# Fitting a nanobody to the strands and loops of a thioesterase

The target, a PaaI family thioesterase from an unclassified Arthrobacter, poses a problem of mixed chemistry. The site's strands set nonpolar valines among threonines and charged side chains, while neighboring loops offer a proline and exposed backbone groups. A binder has to cover the greasy patches without stranding the polar atoms between them.

Target sequence: MTSPPDPLTNRSRTIRYHSPEEDKTKLFIWTGLEQLRALADGRTPPPPISSHIGLEFVSVADGDVVMTAQPDESHYNPIGSVHGGFFATLLDSVCGCAVHSTLPAGVGYTSLEIKVSFLRPITAETGPVTAHGWVTRRGKSAAFAEADIRDSEGRVLATASSTCLLIHPDPAR

Starting nanobody: QVQLVESGGGLVQAGGSLRLSCAASGFTISRPLMAWYRQAPGKEREWVAAILASKGVTKYADSVKGRFTISRDNAKNTVYLQMNSLKPEDTAVYYCYVIMRDDYWGQGTQVTVSA

Here is the predicted structure of the unmutated complex.
Amino acid sequence: MTSPPDPLTNRSRTIRYHSPEEDKTKLFIWTGLEQLRALADGRTPPPPISSHIGLEFVSVADGDVVMTAQPDESHYNPIGSVHGGFFATLLDSVCGCAVHSTLPAGVGYTSLEIKVSFLRPITAETGPVTAHGWVTRRGKSAAFAEADIRDSEGRVLATASSTCLLIHPDPAR
Amino acid sequence: QVQLVESGGGLVQAGGSLRLSCAASGFTISRPLMAWYRQAPGKEREWVAAILASKGVTKYADSVKGRFTISRDNAKNTVYLQMNSLKPEDTAVYYCYVIMRDDYWGQGTQVTVSA
Repeated sequence: MTSPPDPLTNRSRTIRYHSPEEDKTKLFIWTGLEQLRALADGRTPPPPISSHIGLEFVSVADGDVVMTAQPDESHYNPIGSVHGGFFATLLDSVCGCAVHSTLPAGVGYTSLEIKVSFLRPITAETGPVTAHGWVTRRGKSAAFAEADIRDSEGRVLATASSTCLLIHPDPAR
Repeated sequence: QVQLVESGGGLVQAGGSLRLSCAASGFTISRPLMAWYRQAPGKEREWVAAILASKGVTKYADSVKGRFTISRDNAKNTVYLQMNSLKPEDTAVYYCYVIMRDDYWGQGTQVTVSA
């Protein structure tokens, strides 16, 4: 018994990425800002999600991160438009990185919440986008960030707010 | 410090060509979205073209598609706008633009297309 041909499966895409476990030494001795600058400068390998989404750093500063990306067909929803999750991933990335850039060596974070608002229609014709994330508040246990995504004409397509839990190292014995 | 400096404007007859340059400093042009805008007297500034050089992607306004070409030279950190088949309606001040944390604009260069 043979399966019928499936003409809708002719597309493929190969991504390559480094294991995120290759070098953890820098997590203990680098500040978050140093880690992000190394990523942005290509001195450390990008996280695997960057290969999936195609995001690239434009600038990294204390509490302020800008990235660009270009969605392609592999990011489409079933009706041929760019999946909202593509933008949500990019917004989460700039929010998380903005928080990360404020953290001293040894302090981590994890997202607790992200809320995304889509303000303009997003279609296959939207093209390249710019995401900007910034910290609005950093406390001891939590940090708050906001972000937006703009199209090539500078129009805001989506916004986000995010809360991150800060993870401090255990005190020395 | 981000700076954008346009050049290459001038007076040209309809049907002619000009090439605008936008020299950038304080950042590398390959990573951010770069764009050209224009503003005719008494009109609002309008978007003309954009480039995301790291991805090899360009976009154009319908009014200039097929006549204008945005490009870059990474070694010179410069974005270009080649304008062909110019029409009197293309008369405007042309601005280079980059979106990053803030919006950054050049000072503009005048293009005048005579009938």

Residues are numbered sequentially along each chain, not by an antibody scheme. Every structure here, and every gain or loss in binding, is computed rather than measured. Each step makes one swap in the baseline, meaning the best design so far.

## Around the target's Pro128

The first step is L33F, and the variant is predicted to lose a great deal of strength against the baseline. The binder's Leu33, in CDR1, rests against the target's Pro128, Val129 and Ser152. With phenylalanine, no reliable bound arrangement emerges. Both side chains are hydrophobic, so the likely trouble is fitting a broad, rigid ring into this space.

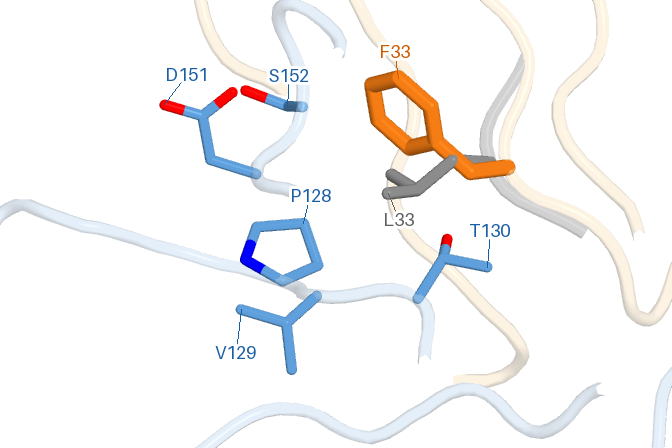
L33F overlaid on the earlier design's pose near the target's Pro128, Val129 and Ser152, with the old side chain gray, the new one orange and target residues blue. Each close-up shows one of several predicted models, with close polar atoms joined by dashes; the description keeps to bonds found in a majority of the models.

When L52I is introduced instead, predicted binding is severely weakened. The binder's Leu52, in CDR2, lies against the target's Thr68 and Pro128, whereas the isoleucine variant cannot be placed with confidence. Isoleucine has the same atoms but branches closer to the backbone, which suggests that shape matters here.

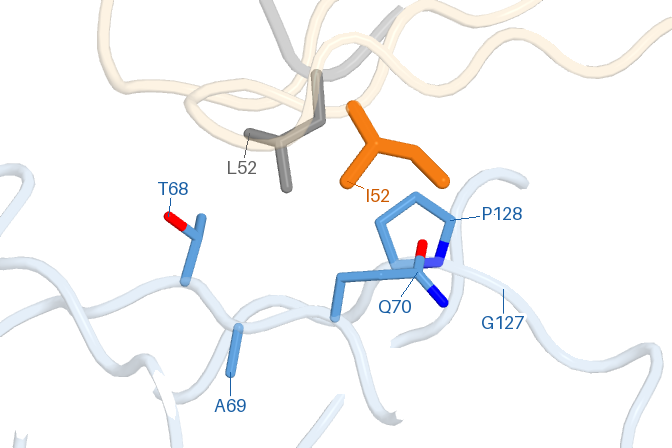
L52I overlaid on the earlier design's pose near the target's Thr68 and Pro128.

## CDR1 and the strand bearing Val58

R31K comes next, and the computed verdict is favorable. The binder's Arg31 touches the target's Val58 and hydrogen-bonds to the backbone of its Ala40. Lysine keeps the Val58 contact and the positive charge but gives up the hydrogen bond, so the contacts alone do not explain the gain. Lys31 joins the baseline.

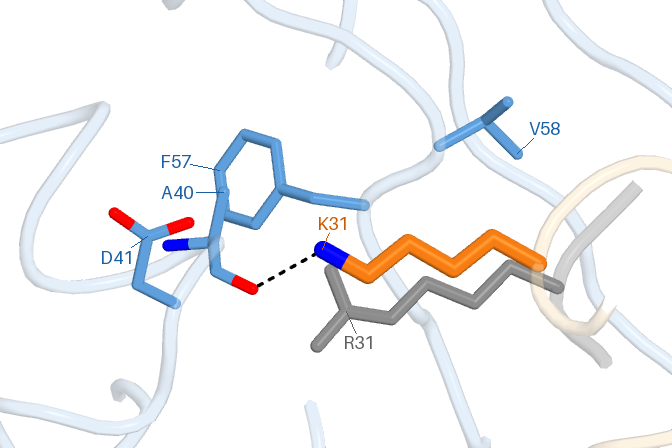
R31K beside the target's Ala40, Phe57 and Val58.

With P32A, the prediction is a further improvement. Proline sits against the target's Val58, while alanine only grazes Val58 and Thr68. The binder's neighboring Lys31, however, gains contact with the target's Glu56 and Phe57, and its backbone hydrogen-bonds to Thr68. Removing the proline ring may let CDR1 settle along the strand, outweighing the contacts that CDR2 loses with the target's Gly54, Glu56 and Gln70. Ala32 is carried forward.

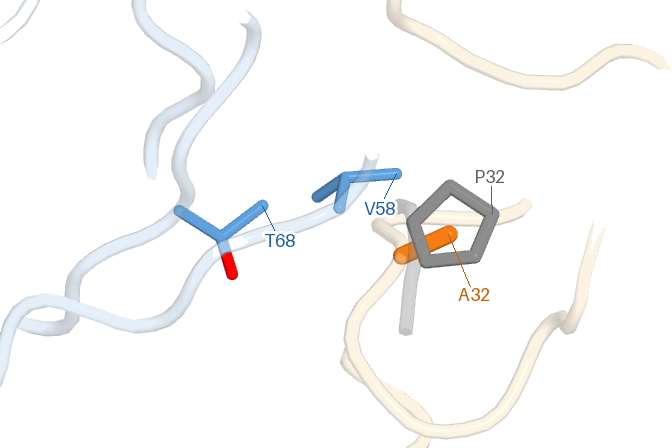
P32A beside the target's Val58 and Thr68.

## The target's turn from Arg150 to Gly154

Versus this baseline, the A50N variant is predicted to be a much weaker binder. The binder's Ala50, in CDR2, touches the target's Ser152, and asparagine adds a hydrogen bond to that serine. Meanwhile the binder's Trp47 and Lys59 lose hydrogen bonds to the target backbone at Ser152 and Thr126, and its Val57 leaves Pro128. The larger side chain seems to buy one bond by disturbing its neighbors.

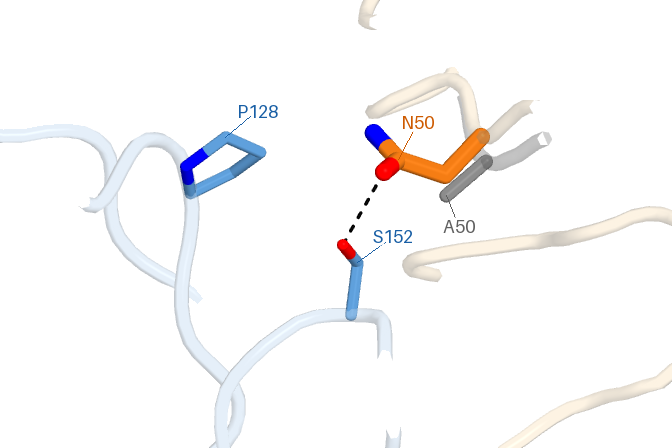
A50N beside the target's Pro128 and Ser152.

The L33R variant loses heavily in modelled strength against the baseline. Leucine's contacts with the target's Pro128, Val129 and Ser152 give way to an uncertain placement of the binder. Arginine brings length and charge to a largely nonpolar spot. Together with the phenylalanine result, this suggests a space suited to a compact aliphatic group.

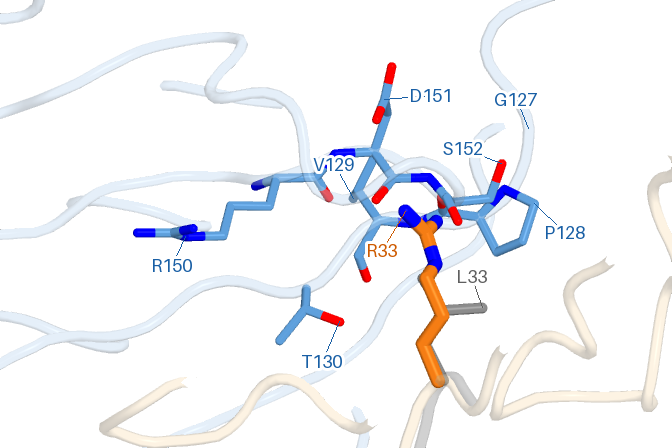
L33R overlaid on the earlier design's pose near the target's Pro128, Val129 and Ser152.

When Y97N is introduced, predicted binding improves. The binder's Tyr97, at the base of CDR3, only brushes the target's Arg150, and asparagine makes no lasting contact with the target. The binder's Val57 regains the target's Gln70, while Leu33 and Ile99 let go of Ser152 and Lys59 loses its bond to the Thr126 backbone. These shifts offer no clear explanation, so the benefit may be indirect. The baseline now carries R31K/P32A/Y97N.

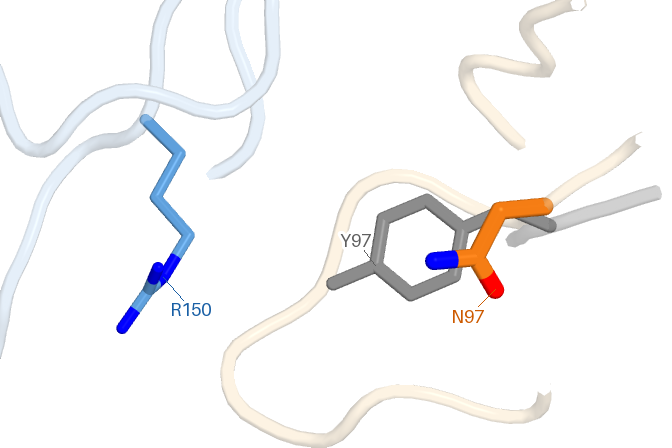
Y97N near the target's Arg150.

For I99L, the computed call is unfavorable. The binder's Ile99, in CDR3, lies against the target's Arg150 and Gly154 and makes a backbone hydrogen bond to Thr130. Leucine retains only the Arg150 contact. Some contacts appear elsewhere, but the binder's Ala50, Met100 and Arg101 lose the target's Ser152, Val66 and Trp134, respectively. Isoleucine's branching favors an extended backbone, which may hold CDR3 in position.

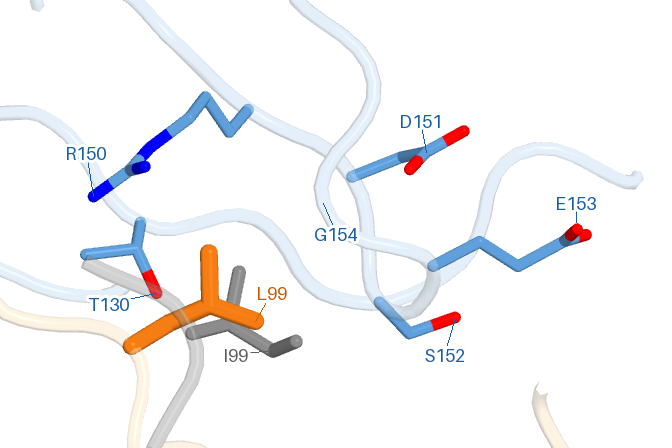
I99L among the target's Thr130, Arg150 and Gly154.

## CDR2 over the target's Thr68 and Glu56

With L52V, the prediction is a steep drop from the baseline. Leucine spans the target's Thr68 and Pro128, but the valine variant finds no dependable binding position. Valine is shorter and branches next to the backbone, so it may be unable to reach both partners.

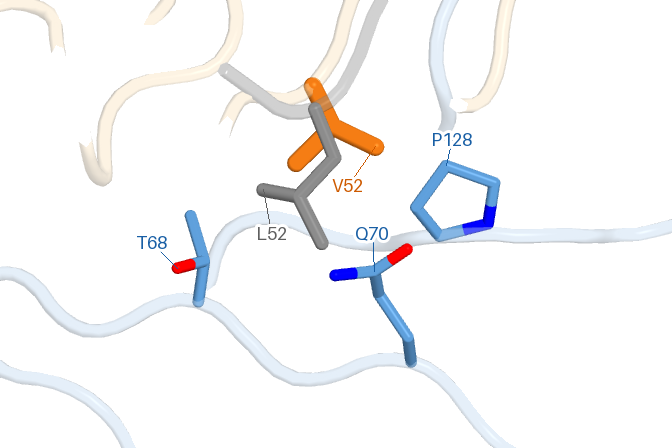
L52V near the target's Thr68, Gln70 and Pro128.

L52I is tried again in the updated baseline, and it is predicted to be by far the weaker binder. This time isoleucine does touch the target's Thr68 and Pro128, as leucine does. Other contacts shuffle: the binder's Lys31 trades the target's Val58 for the Ala40 backbone, and Leu33 and Trp47 press against Ser152 as Ala50 leaves it. A slightly different seating is plausible, though the contacts hardly account for so large a loss.

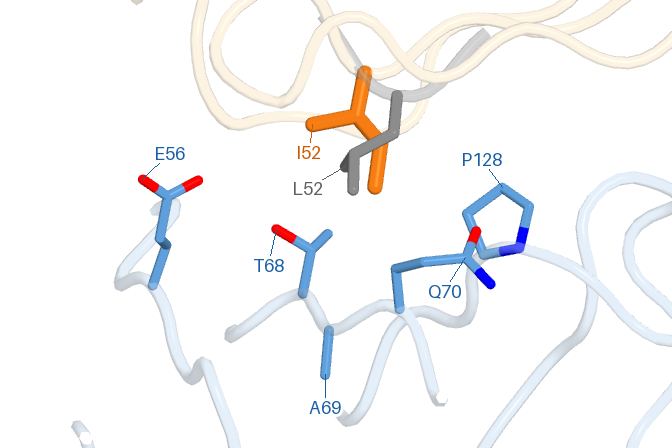
L52I beside the target's Thr68 and Pro128.

The L52D variant gives up much of the baseline's predicted strength. Leucine's contacts with the target's Thr68 and Pro128 are replaced by no trustworthy complex. Aspartate branches where leucine does, but it is shorter and charged, and burying it against a proline is probably costly. The swaps here together suggest that both leucine's shape and its nonpolar surface count.

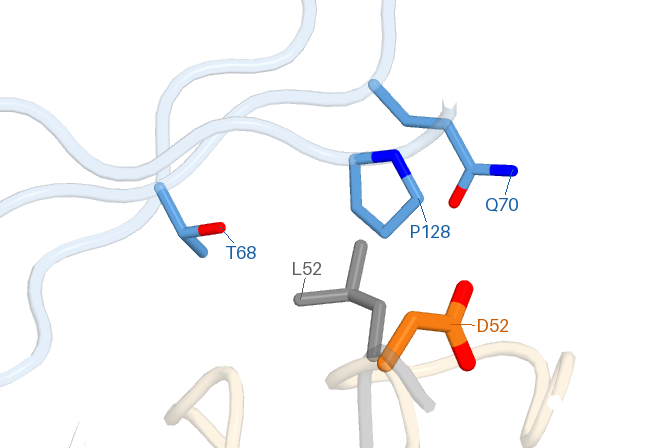
L52D near the target's Thr68, Gln70 and Pro128.

When S54Q is introduced, modelled binding is weakened. The binder's Ser54 hydrogen-bonds to the target's Glu56. Glutamine keeps such a bond and also lies against Glu56, while the binder's Trp47 adds contact with the target's Ser152. Nothing in these contacts explains the decline, although pinning down a longer, flexible side chain may carry a cost.

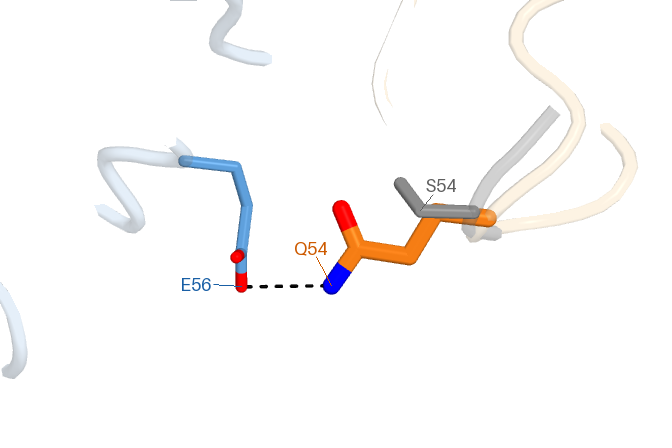
S54Q beside the target's Glu56.

S54K also draws an unfavorable prediction. Lysine replaces serine's hydrogen bond with a salt bridge to the target's Glu56. The binder's Lys31 shifts from the target's Val58 to the Ala40 backbone, and its Val57 loses Gln70. Exposed charge pairs often gain little because water competes for them, and both swaps at this position suggest that a short donor suits it better.

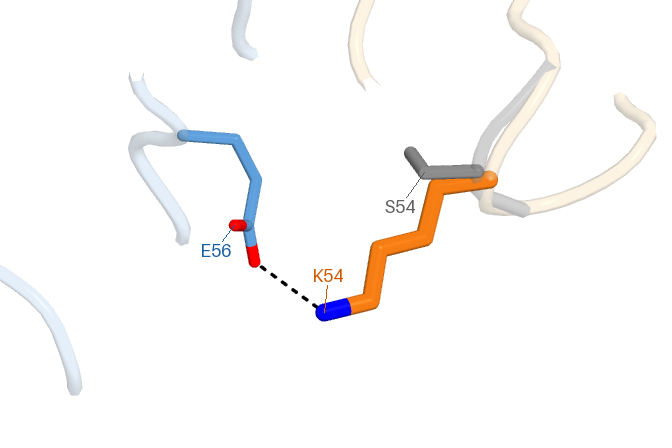
S54K beside the target's Glu56.

## Contacts with the target's Val58, Ser152 and Val66

With A32Y, the computed result is a major step back. In the current baseline, the binder's Ala32 nestles against the target's Val58, whereas the tyrosine variant yields no convincing bound structure. Since alanine also outperforms proline, the likely reading is that CDR1 runs close to the strand and leaves little room.

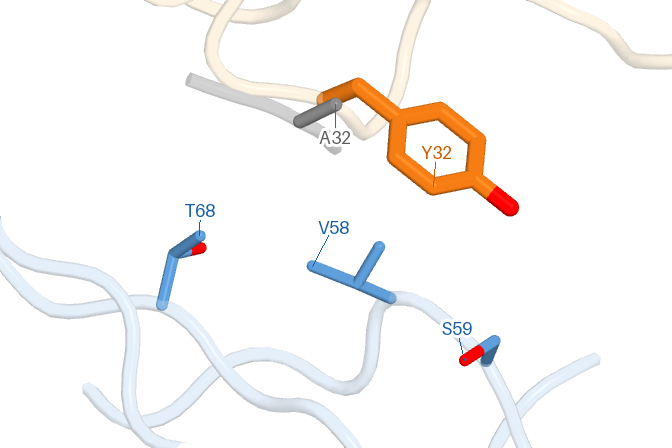
A32Y overlaid near the target's Val58, Ser59 and Thr68.

Versus the baseline, the A50K variant is expected to bind far more weakly. Alanine's contact with the target's Ser152 gives way to an unresolved binding mode. The target's Glu153 is close by and might seem a partner for lysine. As with asparagine, however, the gap probably cannot accommodate a larger polar group.

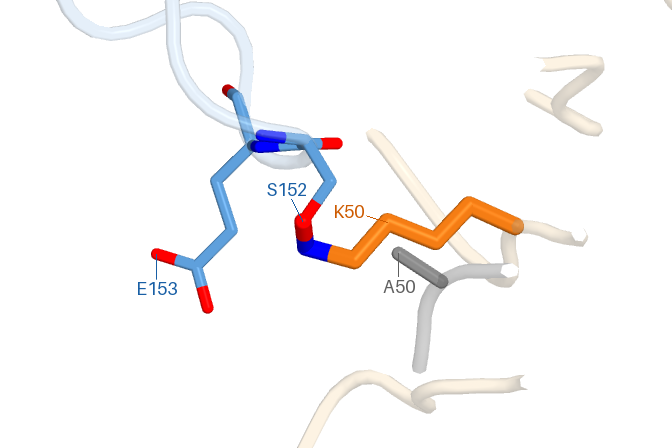
A50K near the target's Ser152 and Glu153.

The M100E variant loses substantial predicted strength against the baseline. The binder's Met100, in CDR3, touches the target's Val66 and makes a backbone hydrogen bond to Arg150. Glutamate still reaches Val66 but loses that bond. The binder's Ile99, Arg101 and Val57 also lose their links to the target's Thr130, Trp134 and Gln70, respectively, despite small additions at Ser152 and Thr126. A carboxylate beside a nonpolar valine may unsettle CDR3.

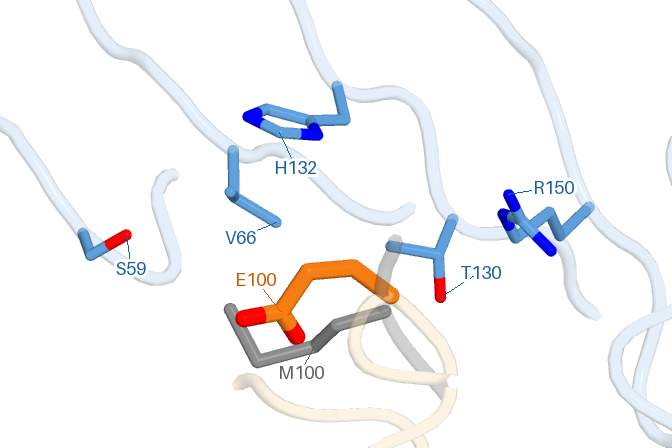
M100E among the target's Val66, Thr130 and Arg150.

## The assembled interface

The best design overall is R31K/P32A/Y97N. It is predicted to bind far better than the starting nanobody, and its interface is modelled with confidence.

Final nanobody: QVQLVESGGGLVQAGGSLRLSCAASGFTISKALMAWYRQAPGKEREWVAAILASKGVTKYADSVKGRFTISRDNAKNTVYLQMNSLKPEDTAVYYCNVIMRDDYWGQGTQVTVSA

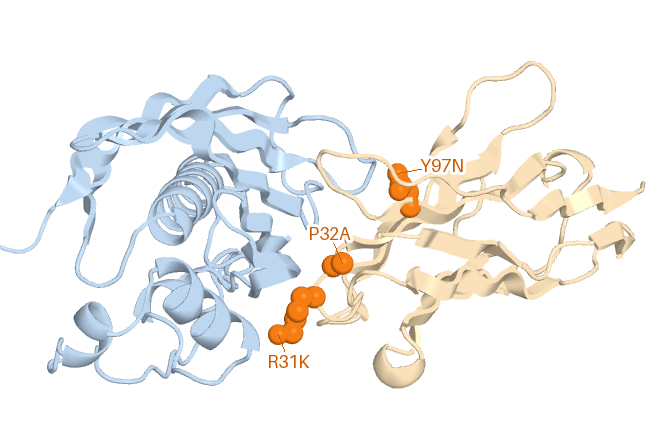
The whole final complex, with the target pale blue, the binder pale orange and the side chains that differ from the start as orange spheres.

## What this target asks of a binder

The predictions favor closely fitted aliphatic side chains at the center: the binder's Leu33 against the target's Pro128 and Val129, and Leu52 against Thr68 and Pro128. They favor alanine at binder positions 32 and 50, facing the target's Val58 and Ser152. In CDR3, Ile99 and Met100 combine side-chain packing with backbone hydrogen bonds to the target's Thr130 and Arg150, while nearby position 97 does better with asparagine than tyrosine.

Polar groups complete the modelled interface. The binder's Lys31 lies along the target's Glu56 to Val58 and forms a salt bridge with Glu56, which also accepts a hydrogen bond from Ser54. The binder's Tyr37, Trp47 and Lys59 bond to the target's loop backbones, Val57 meets Gln70 and Pro128, and Arg101 rests against His132 and Trp134, although none of these five is tested by a swap.

The predictions argue against enlarging binder positions 32, 33, 50 or 54, placing charge at 33, 50, 52 or 100, and treating leucine and isoleucine as interchangeable. On this surface, they favor preserving the fit of neighboring residues over adding a single hydrogen bond or salt bridge.